This site on an Actinomycetota monooxygenase poses a mixed chemical problem. Arginines sit alongside aromatic rings, small hydrophobic side chains and exposed backbone, so a binder has to cover greasy surface while finding partners for the polar groups it takes out of water. The binder here is a nanobody. Everything I say about its structures and binding comes from computational prediction, with nothing measured.

Target sequence: MTDRHVKMVGPVVRGMDADLAEAVIEAVEIDNPGAQVHVDDRGGYIRVSVPQRCRLTQTSLEEALGRPFPLAQLEPSLSAFAGRMNLTDDEIVWYLDRED

Starting nanobody: QVQLVESGGGLVQPGGSLRLSCVDSRSLIGLSILNWYRQAPGKERELVAALLSAGSTVYADSVKGRFTISRDNAKNTVYLQMRDLKPEDTAVYYCNLDELFTTEPGPWGQGTQVTVSS

Predicted structure:
Amino acid sequence: MTDRHVKMVGPVVRGMDADLAEAVIEAVEIDNPGAQVHVDDRGGYIRVSVPQRCRLTQTSLEEALGRPFPLAQLEPSLSAFAGRMNLTDDEIVWYLDRED
Amino acid sequence: QVQLVESGGGLVQPGGSLRLSCVDSRSLIGLSILNWYRQAPGKERELVAALLSAGSTVYADSVKGRFTISRDNAKNTVYLQMRDLKPEDTAVYYCNLDELFTTEPGPWGQGTQVTVSS
Repeated sequence: MTDRHVKMVGPVVRGMDADLAEAVIEAVEIDNPGAQVHVDDRGGYIRVSVPQRCRLTQTSLEEALGRPFPLAQLEPSLSAFAGRMNLTDDEIVWYLDRED
Repeated sequence: QVQLVESGGGLVQPGGSLRLSCVDSRSLIGLSILNWYRQAPGKERELVAALLSAGSTVYADSVKGRFTISRDNAKNTVYLQMRDLKPEDTAVYYCNLDELFTTEPGPWGQGTQVTVSS
């Protein structure tokens, strides 16, 4: 009940291998401390959702993956789930598309 | 209470075409990732197609190039256009909405049977 009223944002992960997908999930958990991170596997994509604002950094992704991985290489495998996405060299942020 | 109604299934010969429809009485298709699943006898339910909120699509490898998911927001309807049908496509097909801004999946409808046999 309670989470129906809280807007969720974050990546939809598709078309990537299991190691990269798990690294994305771990990095989101690290980069959003104190937030409730939801991971839902829909059989062809995985929803990773955080209330209001979701951050994913290159540092955390590379640490979870165990090798260098530029964030730009993720972009073909990610879609904004809800709201907007801002990608820089060192982080991706998903956020609400309005100041609500 | 019924929230999604699938239709358009039937018996078809191999190589044939069908278009499945799913009407959402709650008018949530514009607020959801739109999914078609199928379940064949003796198999687990599998995702067949998804239309993501940004407009990109996901298809199971077995249906790529043959199936197309789409929507008509004015009619609260999700479609699955199936072409070049094969006996292995025989299954009950279900639509399901993965509502944005929440993690709870919607309920499942009754589904629509697709049977491909010569």

At the start, the binder's I33, N35, L47 and A50 gather around target Y45. CDR2 reaches the target loop carrying S79 and F81, while CDR3 meets target K7, M8, R42 and R47.

## Mutant 1: L100T

If I had to sum up the prediction for L100T in a word, it'd be neutral. In CDR3, leucine rests against target F81, whereas threonine lies against target K7 and forms a backbone hydrogen bond with M8. Some packing on target Y45 and R14 is lost elsewhere, so gains and losses may cancel. Leucine stays.

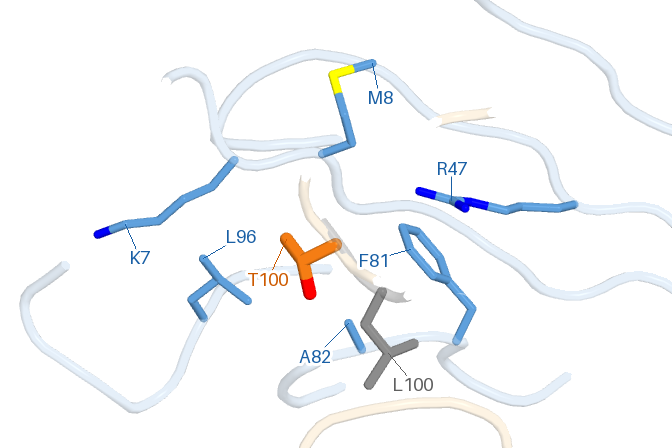
L100T near target K7, M8, F81 and A82, with the old side chain in gray, the new one in orange and target residues in blue. Throughout, dashed lines are the polar contacts of just the one model drawn; the text counts only contacts that most of the models share.

## Mutant 2: V58T

Under V58T, the predicted affinity hardly moves. This CDR2 valine touches target R14 and G44, and the similarly shaped but more polar threonine only grazes them. That packing seems to be worth little, and the swap is not kept.

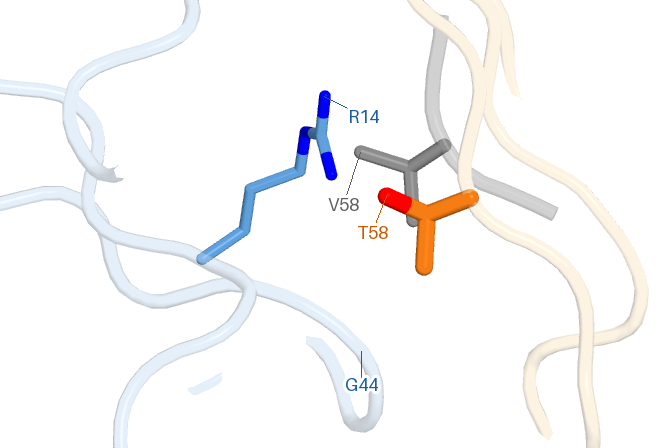
V58T beside target R14 and G44.

## Mutant 3: N35Y

Modelled binding, given N35Y, drops sharply. The CDR1 asparagine sits against target Y45 and hydrogen-bonds to it, but with tyrosine the nanobody cannot be placed reliably. My inference is that a large ring doesn't fit where the small amide does. N35 stays.

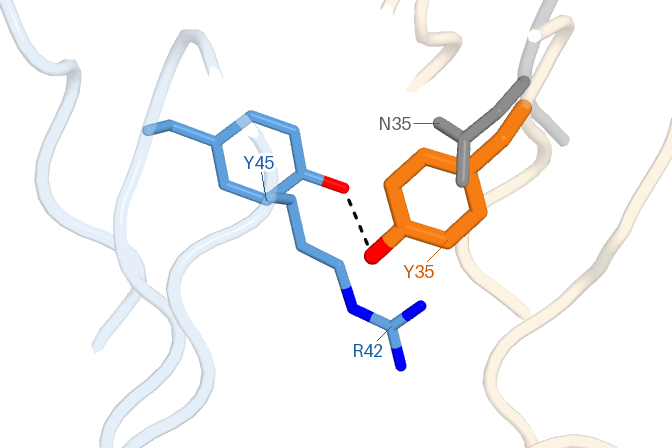
N35Y with target R42 and Y45.

## Mutant 4: V58F

In a word, the prediction for V58F is neutral. Phenylalanine gives up valine's contacts with target R14 and G44 and finds no lasting partner. Elsewhere, CDR3 gains contacts while others go, including binder S56's hydrogen bond to target S79. Position 58 looks tolerant, and valine remains.

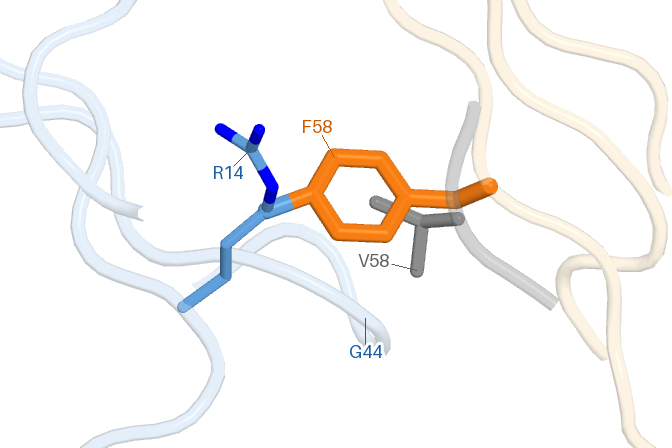
V58F beside target R14 and G44.

## Mutant 5: E99S

Under E99S, the computed affinity stays about where it is. This CDR3 residue hydrogen-bonds to target R47 through its backbone, which serine does too, so the glutamate's charge appears dispensable. The starting nanobody is still the best design so far.

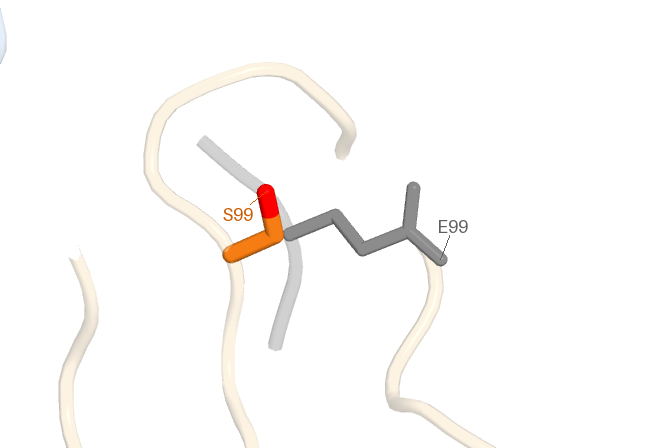
E99S, with no target residue close enough to draw.

## Mutant 6: F101L

Predicted binding to the target, given F101L, rises. Leucine keeps the ring's contacts with target K7 and A82 and adds a backbone-to-backbone hydrogen bond with M8, although binder S53 loses its bond to target F81. The smaller, more flexible side chain may let CDR3 settle against the target strand. This becomes the best design so far.

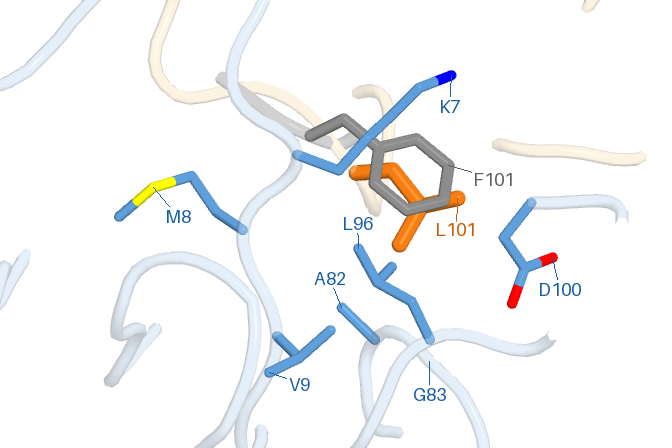
F101L among target K7, M8, V9, A82 and G83.

## Mutant 7: T57A

My one word for the modelled effect of T57A is neutral. Threonine and alanine both hydrogen-bond to target R14 through the CDR2 backbone, which suggests that the hydroxyl and branching add little. The swap is not carried forward.

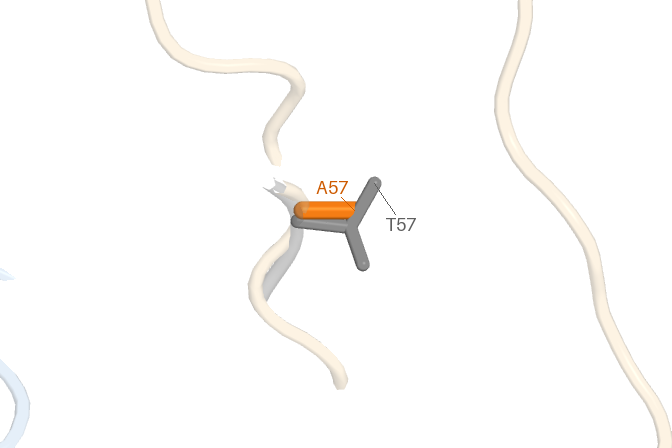
T57A, with no target residue near enough to show.

## Mutant 8: E99Y

Under E99Y, the expected affinity moves downward. The backbone hydrogen bond to target R47 survives, so the contacts don't explain the loss. Since serine is tolerated here, I'd suspect the ring's bulk before the missing charge. E99 stays.

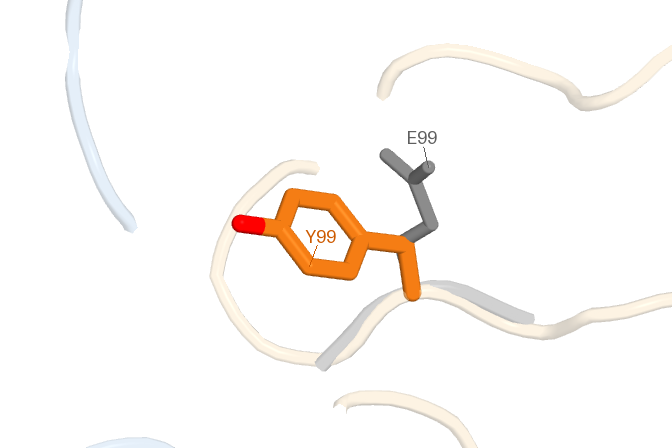
E99Y, with no target residue within drawing range.

## Mutant 9: L100I

Given L100I, computed binding drops. In the best design so far, L100 touches target A82 and its backbone bonds to R47. Isoleucine touches target K7, F81 and A82 and bonds to the M8 backbone instead.

The changes spread: binder I33 and S53 gain contacts, but Y37 loses its hydrogen bond to target R42, and binder L52 and V58 lose packing. The trade is apparently a poor one, so leucine stays. I wouldn't blame branching near the backbone alone, because threonine shares it and is neutral in the starting design.

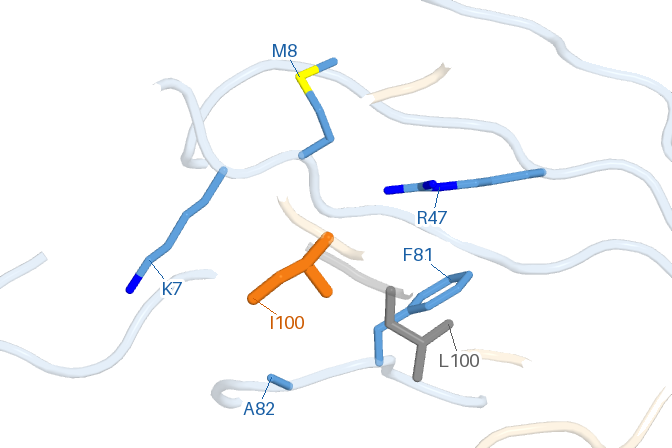
L100I among target K7, M8, R47, F81 and A82.

## Mutant 10: S53N+T103N

If I had to sum up the prediction for S53N+T103N in a word, it'd be better. In CDR2, serine only brushes target A80, while the longer asparagine rests on it and hydrogen-bonds to the F81 backbone. In CDR3, N103 keeps threonine's packing against target M8 and H38 and adds hydrogen bonds to H38 and S49.

Amides can both donate and accept hydrogen bonds, which plausibly suits both spots, but this mutant can't divide the credit. Both swaps are carried forward.

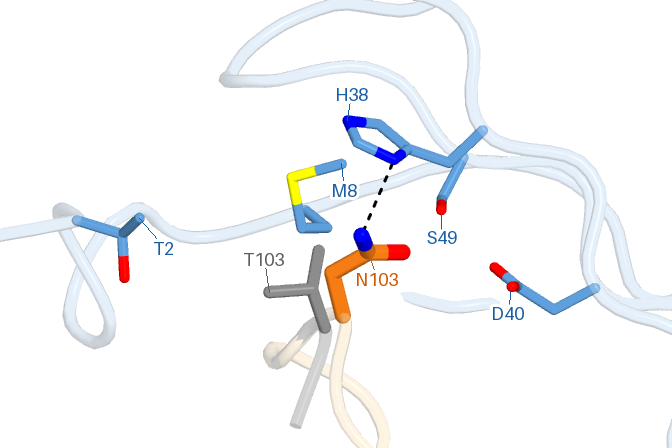
T103N with target M8, H38, D40 and S49.

## Mutant 11: D98T

Under D98T, the predicted affinity moves steeply downward. This CDR3 aspartate forms salt bridges with target R42 and R47 and a hydrogen bond with Y45. With threonine, no trustworthy pose emerges. A neutral side chain presumably leaves those neighbouring arginines without their countercharge. D98 stays.

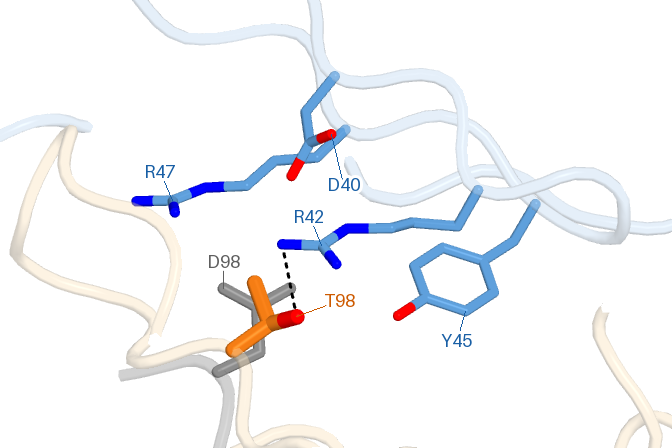
D98T with target D40, R42, Y45 and R47.

## Mutant 12: A54D

Modelled binding, given A54D, rises substantially. The CDR2 alanine scarcely reaches target S79, whereas aspartate hydrogen-bonds to it and fits against both S79 and A80. A carboxylate is a good acceptor for a serine hydroxyl, and it may secure this edge of the interface.

Elsewhere, binder L101 picks up contact with target K7 and the binder's N103 backbone bonds to target R42, while N53 comes off target A80. This is now the best design so far.

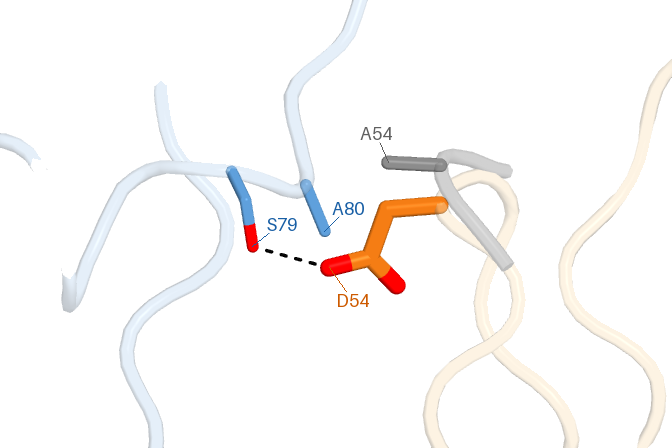
A54D beside target S79 and A80.

## Mutant 13: N53S

The one-word prediction for N53S is worse. Restoring the original serine removes the hydrogen bond to the target's F81 backbone and leaves only glancing contact with A80 and F81. This isolates one of the paired swaps: at least with binder D54 present, asparagine helps, probably through its longer reach. N53 is retained.

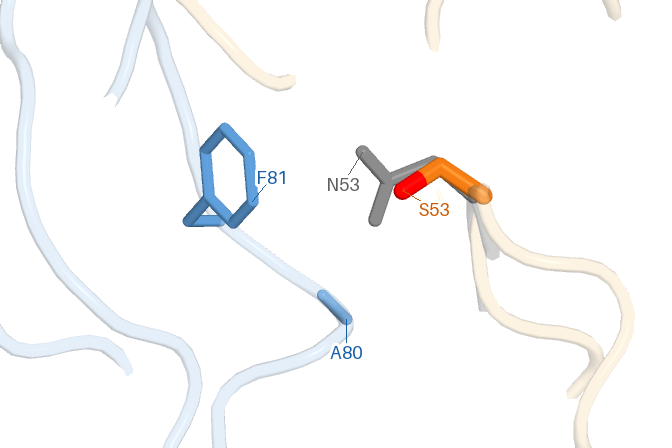
N53S beside target A80 and F81.

## Mutant 14: D98S

Under D98S, the computed affinity falls a long way. Serine still hydrogen-bonds to target R42 and R47, but the salt bridges and the bond to Y45 vanish. Binder Y37 and N103 also lose their bonds to target R42. Together with D98T, this suggests that a hydroxyl can't stand in for the carboxylate, so aspartate stays.

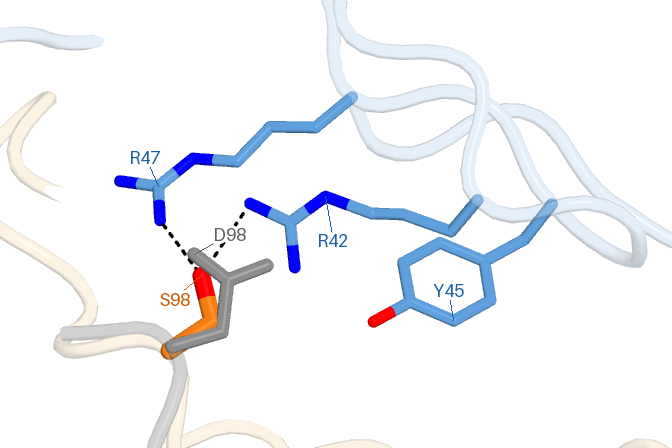
D98S with target R42, Y45 and R47.

## Mutant 15: T102M

Expected binding, given T102M, stays level. The CDR3 backbone bonds to target R47 with either residue, and methionine's long, greasy side chain gains no steady contact. That probably explains the indifference, and threonine remains.

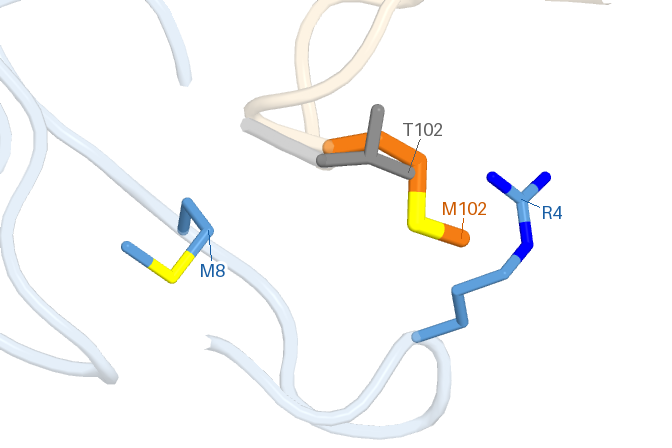
T102M near target R4 and M8.

## Mutant 16: P105V

I'd sum up the prediction for P105V as neutral. Valine sits against target R42, which the CDR3 proline only skims. Meanwhile, binder N103 trades target H38 for hydrogen bonds to D40 and R42, and binder T102 loses its bond to target R47. It looks like an even exchange, and proline stays.

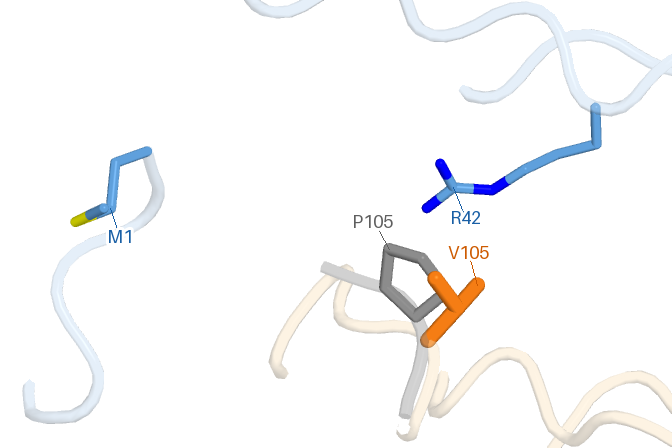
P105V near target M1 and R42.

## Mutant 17: R26V

Under R26V, the modelled affinity is essentially unchanged. Neither residue at this CDR1 position keeps in contact with the target, so there seems to be little to gain or lose. The swap is not kept.

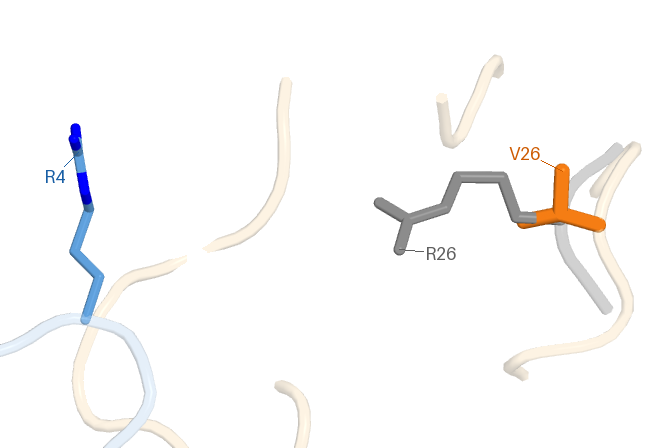
R26V with target R4.

## Mutant 18: I33V

Predicted binding, given I33V, drops. The CDR1 isoleucine spans target V12 and Y45, while valine, a carbon shorter, reaches only Y45. That likely leaves a gap in the hydrophobic packing, and I33 stays.

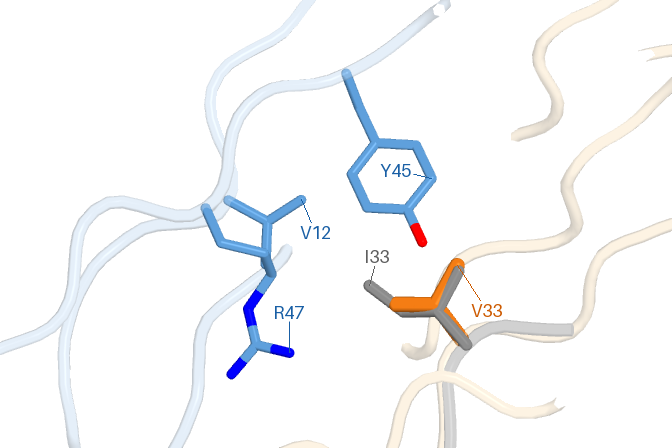
I33V with target V12, Y45 and R47.

## Mutant 19: L100G

The prediction for L100G takes two words: much worse. Leucine's packing on target A82 and its backbone bond to R47 give way to faint contact with M8, R47 and F81. Binder N35, Y37 and D54 lose contacts too. Glycine removes the side chain and frees the backbone, and either change could unsettle CDR3. Leucine stays.

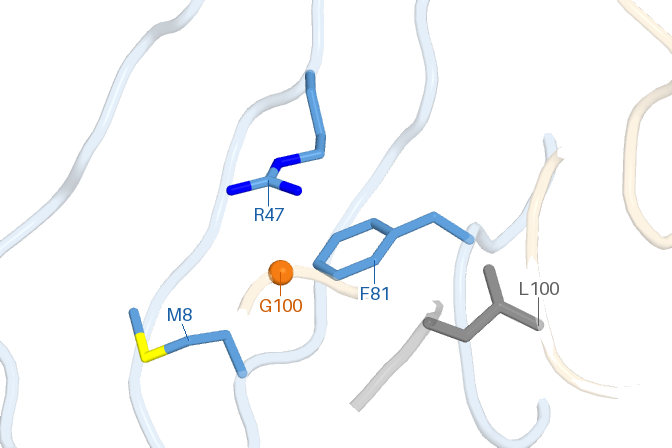
L100G near target M8, R47 and F81, with the old binder laid onto the new pose.

## The final design and what this target wants

The overall best is S53N+A54D+F101L+T103N, reached in mutant 12. It is predicted to bind far better than the starting nanobody, and its interface is modelled with confidence.

Final sequence: QVQLVESGGGLVQPGGSLRLSCVDSRSLIGLSILNWYRQAPGKERELVAALLNDGSTVYADSVKGRFTISRDNAKNTVYLQMRDLKPEDTAVYYCNLDELLTNEPGPWGQGTQVTVSS

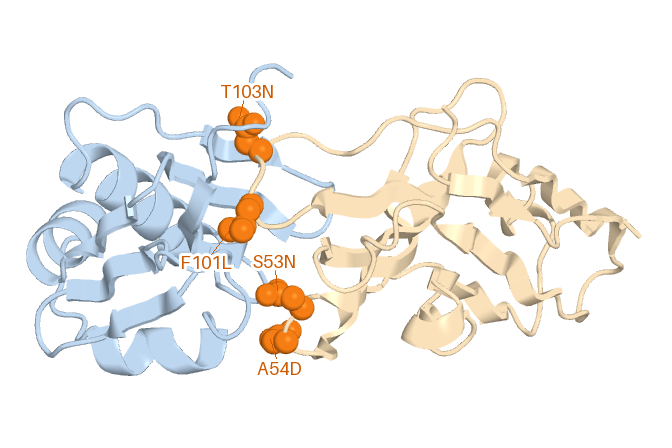
The whole final complex, with the target in pale blue, the binder in pale orange and the side chains that differ from the start as orange spheres.

The predictions favor a binder built around target R42, Y45 and R47. That means aspartate at binder position 98 to pair with the arginines, a compact asparagine at 35 against the tyrosine, and isoleucine at 33 to reach across to target V12. In CDR3 they favor leucine at both 100 and 101, next to target A82. In CDR2 they favor N53 and D54, polar side chains long enough to hydrogen-bond to the target's S79 to F81 loop. Binder N103 fits against target M8 and H38, though its own contribution is never isolated.

Binder positions 26, 57, 58, 102 and 105 accept the swaps tried without predicted gain. The changes to avoid, on these predictions, are removing the charge at 98, putting tyrosine at 35 or 99, shortening 33 or 53, and replacing leucine at 100 with isoleucine or, above all, glycine.